Q: The target is the MPN domain of Escherichia coli YicR, a UPF0758 protein: PLLSPEMTREFLQSQLTGEEREIFMVIFLDSQHRVITHSRLFSGTLNHVEVHPREIIREAIKINASALILAHNHPSGCAEPSKADKLITERIIKSCQFMDLRVLDHIVIGRGEYVSFAERGWI

The starting binder is a nanobody, numbered sequentially rather than by an antibody scheme: QLQLVESGGGLVQAGGSMRLSCAASGFSDDVFMGWHRQAPGKQRELVAKILEDLTQYDDSVKGRFTISRDNTKNTVYLQMNSLKVEDTAVYYCAAFDLSDDDFPDYWGQGTQVTVSS

Predicted complex (target, then binder):
């Protein structure tokens, strides 16, 4: 089914708010931006998760996804993206260009707040 | 040294077939490969892609073109059937090295395919 931006944020908040570790999550979408599935592809320590763009790409090819929404939480509660968050997002976008995959947004979930890369104009 | 060399292009009549080859040297197994094309005055577009045994095609060529890979010869092929005048373009082999942290891309020199009516 299609998700509005508001419904997407509410879903991600329900999945990621209150998590004690950083969790990196991907929502996979088809060519009409309908949700195919979502996955918690990576989890890590309190302040760090190691993201492997090739694994995102392999999953996307396997399920024939056309677009992605990226998300993760900050256990600290502050949703402002770090420099590392911005760098990994750029790497994912670059790798996705060759896969004909479009990264629609990256949403960072804090406590009672969120940041959208798309709303910031970074995507 | 990492190299991609295309061959097999030329002139063909509409409805005909042609097979493009891309000899790849120096690449690991963890490489995304594909064929792109650029028609005169148009932007370069992806035609077909392959990672291991996973393949995908642009809708305009689906059912007519087949991408394949022969790892024993380090060669990627594009079999083009039922060719149309609209398929006229320079065809480029491309490789994207997923094992390198910078994800560098590599391009061949291109091979011209001309489909006459």

Where does it sit?

A: On a mostly helical surface, where the target's hydrophobic I57, I61, F98 and M99 are flanked by its basic R54, R58, R91 and K94. All structures and outcomes here are computed predictions, unconfirmed by measurement.

Q: Each round is compared with the working design, the best so far. What do E52Q and D105E do to the starting nanobody?

A: They are expected to help, and both are kept. In CDR2, Q52 replaces a salt bridge to target R58 with a hydrogen bond, while CDR3's E105 rests on target F98 as the aspartate did. These contacts don't readily explain the gain.

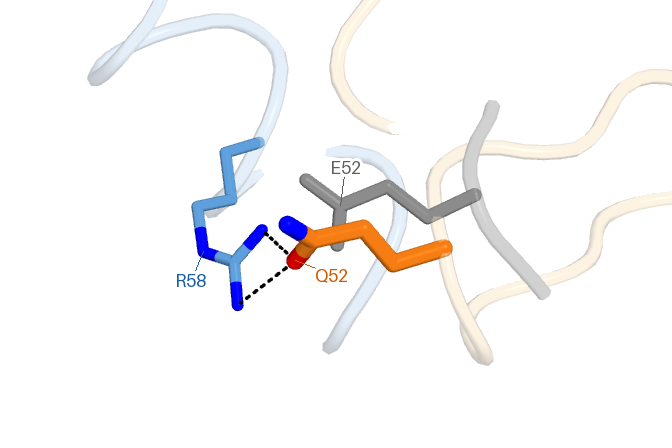
E52Q beside target R58, with the old side chain gray, the new one orange and the target blue. Here and below, any dashes link polar atoms that lie close in one sampled model; the discussion ignores those that don't recur across predictions.

Q: What about K49W with F103Y?

A: That pair ranks far lower, with no reliable placement on the target. In the working design, CDR2's K49 touches target I61 and hydrogen-bonds to the M99 backbone, while CDR3's F103 lies against target R91, K94 and S95. Both replacements are larger, so crowding is plausible.

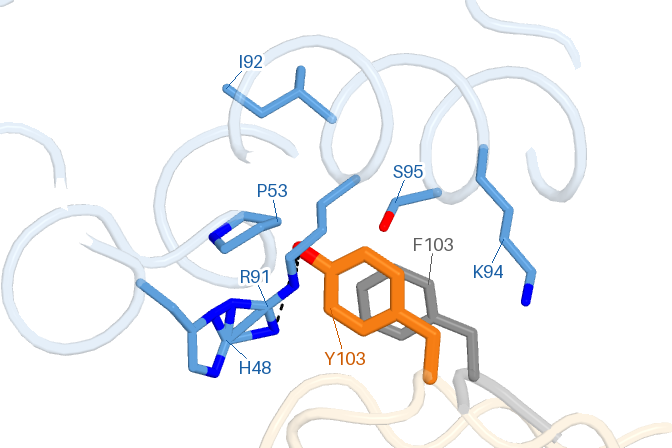
F103Y among target P53, R91, K94 and S95.

Q: And D30L with F32D, in CDR1?

A: They are predicted to be strongly deleterious, and the pose becomes uncertain. Binder D30 makes a backbone hydrogen bond to target R54, and binder F32 covers target R54, I57, I61 and M99. Burying aspartate against that largely nonpolar patch is probably costly, though its effect isn't isolated.

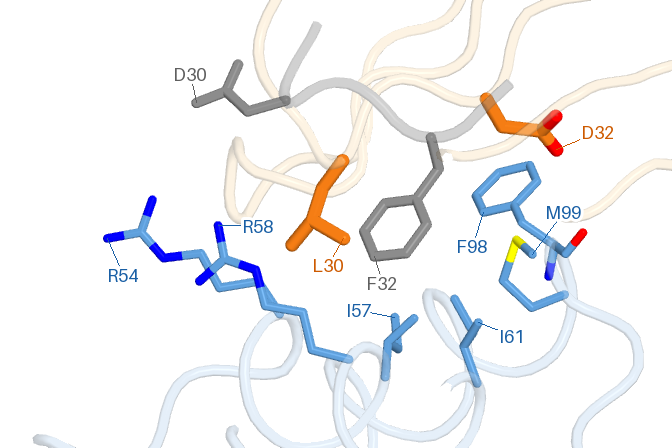
F32D and D30L near target R54, I57, I61 and M99.

Q: How do D30Q, A94V and F103N fare?

A: They rank lower, without a dependable pose. Binder A94 has no consistent target contact beforehand. Polar asparagine may replace the F103 ring poorly along target R91, K94 and S95, but any of the three could contribute.

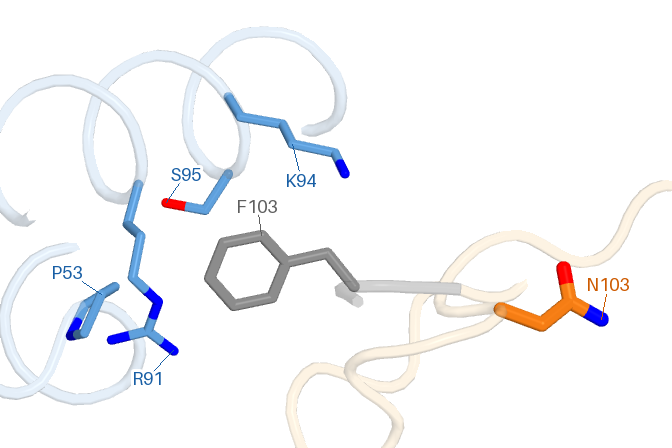
F103N, overlaid on the earlier pose, near target R91, K94 and S95.

Q: What happens with D30E, F32Y and F96T?

A: This round is computed to be highly unfavorable, and its contacts can't be trusted. CDR3's F96 sits against target S95, F98 and M99, where threonine would offer less hydrophobic surface. Tyrosine at binder position 32 may also push a hydroxyl into the nonpolar patch.

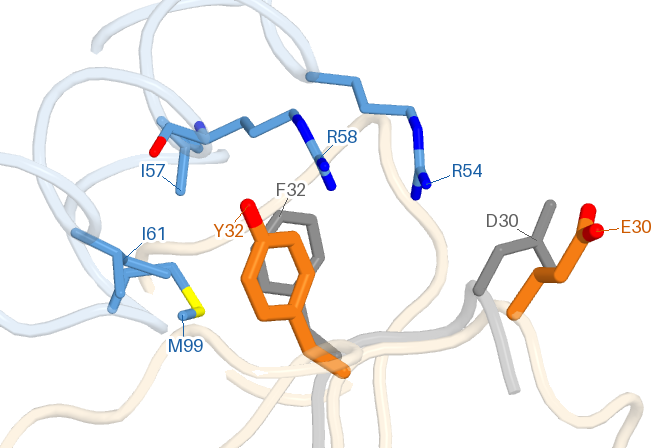
F32Y and D30E, overlaid on the earlier pose, near target R54, I57, I61 and M99.

Q: And L54V, F96I and F103V?

A: These rank far higher, and all three enter the working design. CDR2's V54 keeps target R58 and K62 and adds I61. Binder I96 retains target S95 and F98 but loses M99, while binder V103 retains target K94 and S95 but loses R91.

Elsewhere, binder L51 reaches target I57, binder D53 forms a salt bridge with target R58, and binder L98 gains a backbone hydrogen bond to target R91. Smaller, beta-branched side chains may let the loops settle closer, although no single mutation can take the credit.

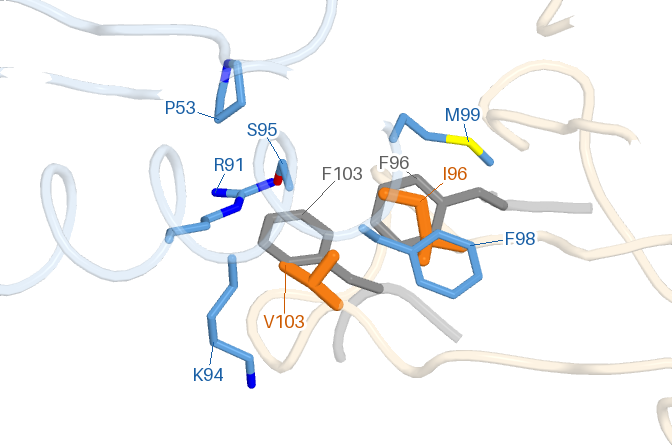
F103V and F96I against target K94, S95, F98 and M99.

Q: From there, what do F32Y, L51Q and I96V do?

A: They are expected to hurt badly, leaving no credible pose. CDR2's L51 lies along target R54, I57 and R58, and binder F32 also touches I57. Adding polarity at both positions probably suits that surface poorly, while valine shortens the side chain facing target F98.

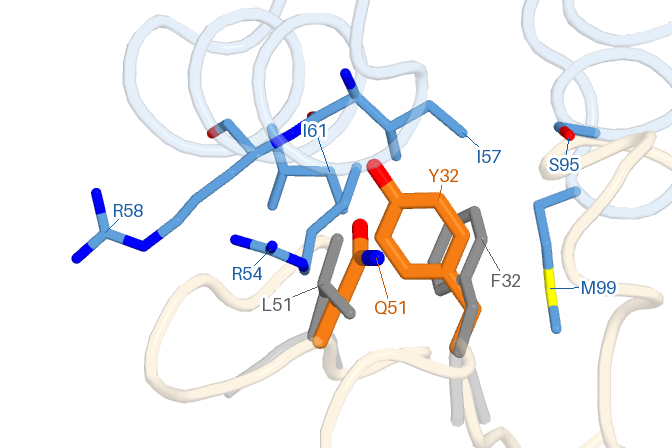
F32Y and L51Q, overlaid on the earlier pose, near target R54, I57, R58 and I61.

Q: What about D100S and D102Y in the binder's CDR3?

A: The pair ranks much lower. Position 100 only grazes target R91 either way, while Y102 loses the backbone hydrogen bond that D102 makes to target K94. Removing two negative charges near these basic residues may weaken electrostatic attraction.

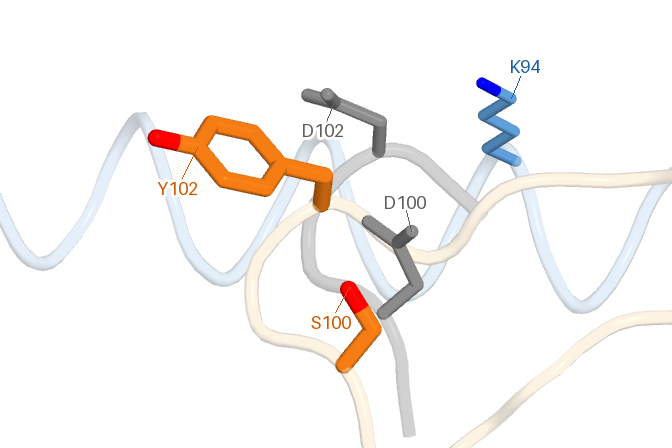
D102Y and D100S near target K94.

Q: And F32L with D101P?

A: That is predicted to be neutral, so the working design stays. Binder L32 keeps target M99 and trades I57 and I61 for F98. Proline gives up binder D101's salt bridge to target R91. The two effects could be small or could cancel.

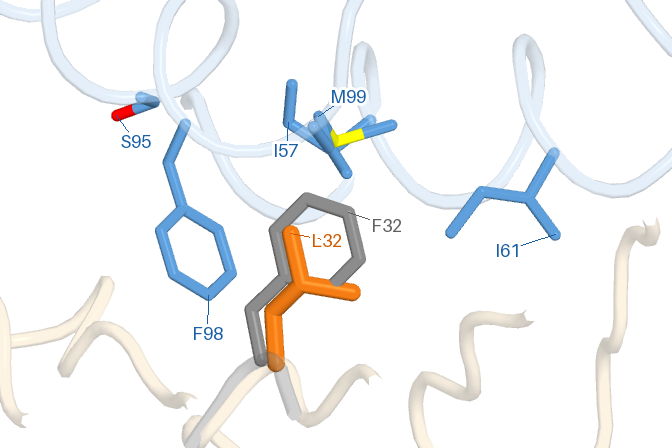
F32L among target I57, I61, F98 and M99.

Q: How about G34V, I96W and S99Y?

A: They are computed to be very unfavorable, with the binder's placement unresolved. Beforehand, binder G34 and S99 only brush target M99 and R91, respectively, and binder I96 meets target S95 and F98. Every mutation adds bulk, perhaps more than fits.

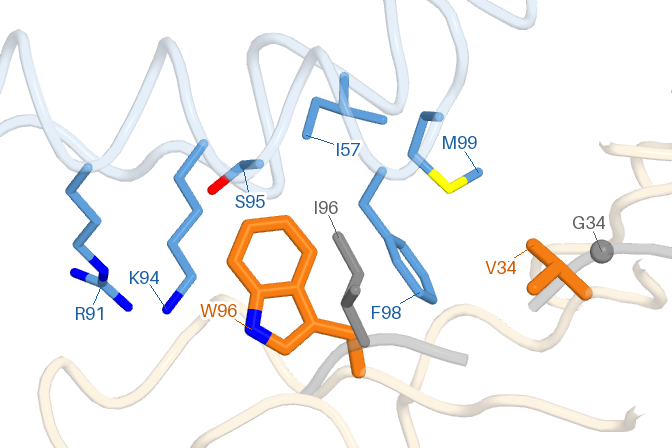
I96W and G34V near target S95, F98 and M99.

Q: What do M33L and L51Y do?

A: They are expected to hurt greatly. Position 33 loses its faint contact with target M99. Binder Y51 hydrogen-bonds to target R58 and touches I61, leaving R54 and I57. The pose shifts, and binder Q52 and D53 lose their bonds to R58 as binder D30 pairs with it instead. The larger ring may be displacing CDR2.

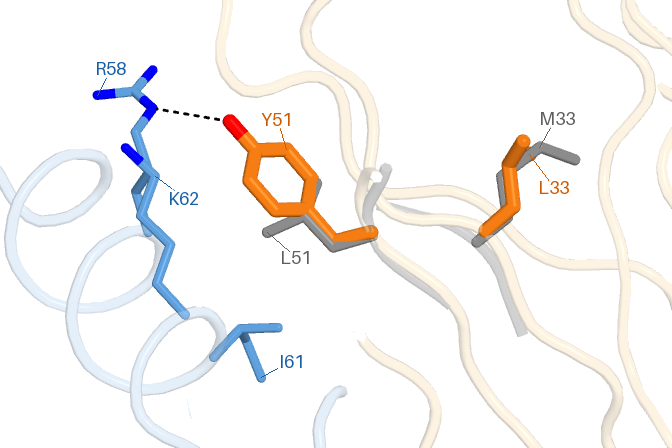
L51Y and M33L, with the old binder overlaid on the new pose, near target R58, I61 and K62.

Q: And L98I with V103Q?

A: That round ranks far lower. Binder Q103 gains hydrogen bonds to target R91, K94 and S95, yet binder positions 98 and 51 both lose target I57, and binder F32 loses target I61. New polar bonds apparently don't compensate for the lost hydrophobic packing.

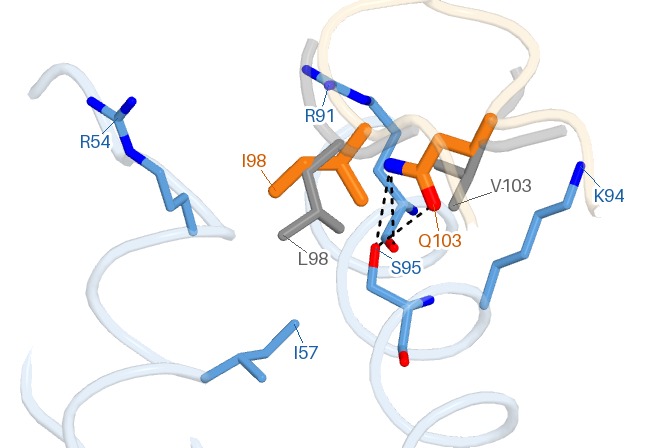
V103Q and L98I near target R54, I57, R91, K94 and S95.

Q: What about V54L with Y106F?

A: They are predicted to be strongly deleterious. Binder L54 keeps target I61 but loses R58 and K62, and position 106 loses a marginal contact with target F98. The binder shifts, taking its L51 off target R54 and I57. This suggests valine fits position 54 better, though Y106F may contribute.

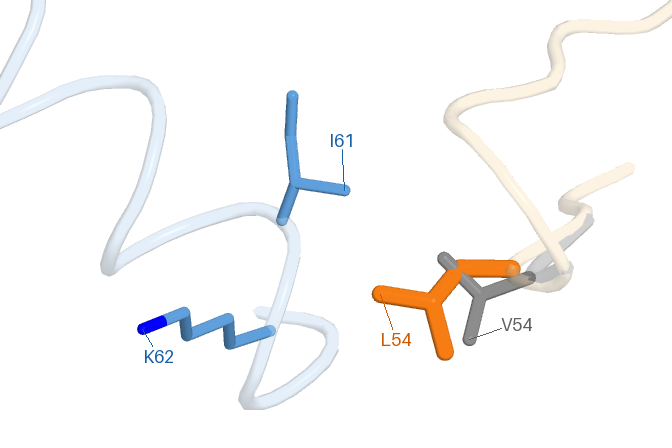
V54L, with the old binder overlaid on the new pose, beside target I61 and K62.

Q: How do I96L and V103F compare?

A: They rank much lower. Binder L96 still meets target S95 and F98, and binder F103 adds target P53 and R91. However, binder L51 and L98 both lose target I57, so the ring may gain local contact at the expense of the overall fit.

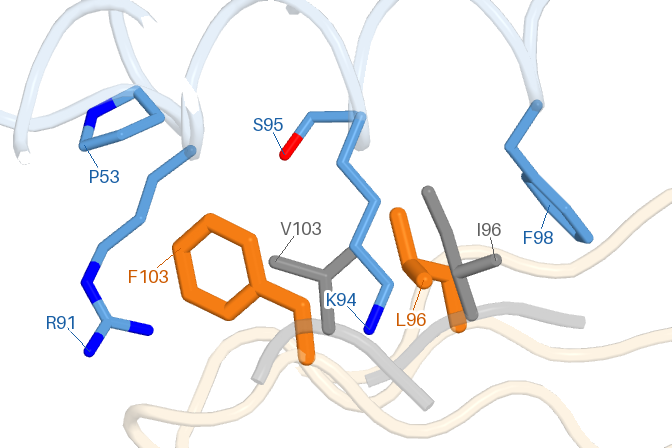
V103F and I96L against target P53, R91, K94, S95 and F98.

Q: And F32L with Q56G?

A: This pair is computed to be favorable, and both are kept. Binder L32 moves from target I57, I61 and M99 to F98, which framework H36 now also touches. CDR2's G56 gives up hydrogen bonds to target N64 and the A65 backbone. Since F32L with D101P is neutral, removing the glutamine may allow a better seating, but Q56G is never tested alone.

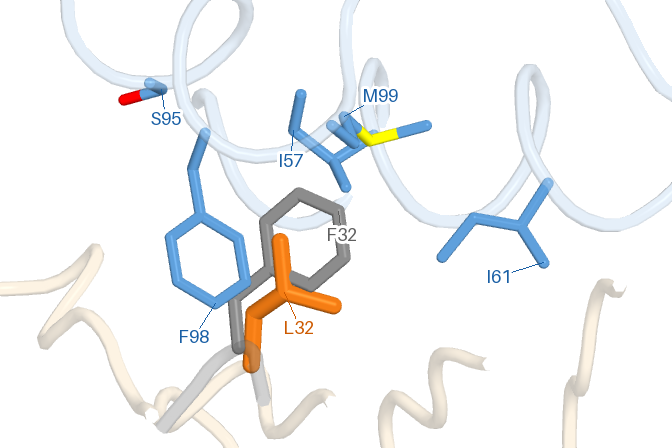
F32L beside target I57, I61, F98 and M99.

Q: What do D101P and D102Y do together?

A: They are predicted to be neutral and are not kept. Binder P101 loses the salt bridge to target R91, while binder Y102 preserves the backbone hydrogen bond to target K94. The earlier penalty with D102Y may therefore reflect D100S or the different surrounding sequence, rather than charge loss alone.

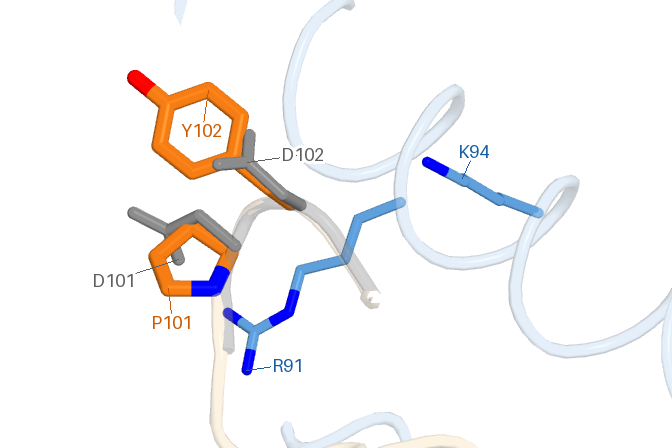
D101P and D102Y beside target R91 and K94.

Q: Which design ranks highest overall?

A: The one carrying F32L, E52Q, L54V, Q56G, F96I, F103V and D105E, which has a confidently modelled interface and ranks far above the start: QLQLVESGGGLVQAGGSMRLSCAASGFSDDVLMGWHRQAPGKQRELVAKILQDVTGYDDSVKGRFTISRDNTKNTVYLQMNSLKVEDTAVYYCAAIDLSDDDVPEYWGQGTQVTVSS

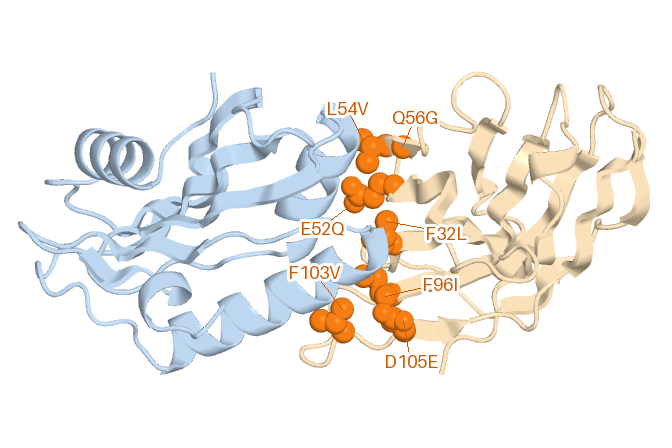
The final complex, with the target pale blue, the binder pale orange and the mutated side chains as orange spheres.

Q: So what does this target want from a binder?

A: The predictions favor compact aliphatic side chains against its helices. Binder L32 and I96 meet target F98, binder L51 and L98 cover target I57, binder V54 sits on target I61, and binder V103 lies along target K94 and S95.

Around that core, they favor polar partners for the basic residues: binder D30 for target R54, binder Q52 and D53 for target R58, and CDR3 backbone hydrogen bonds for target R91 and K94. The binder's D101 salt bridge and Q56 hydrogen bonds appear dispensable.

They disfavor combinations that put polar groups or bulky rings at binder positions 32, 51, 96 and 103, or that pull L51 and L98 away from target I57. Because every round changes several residues, these preferences are inferences from the overall pattern.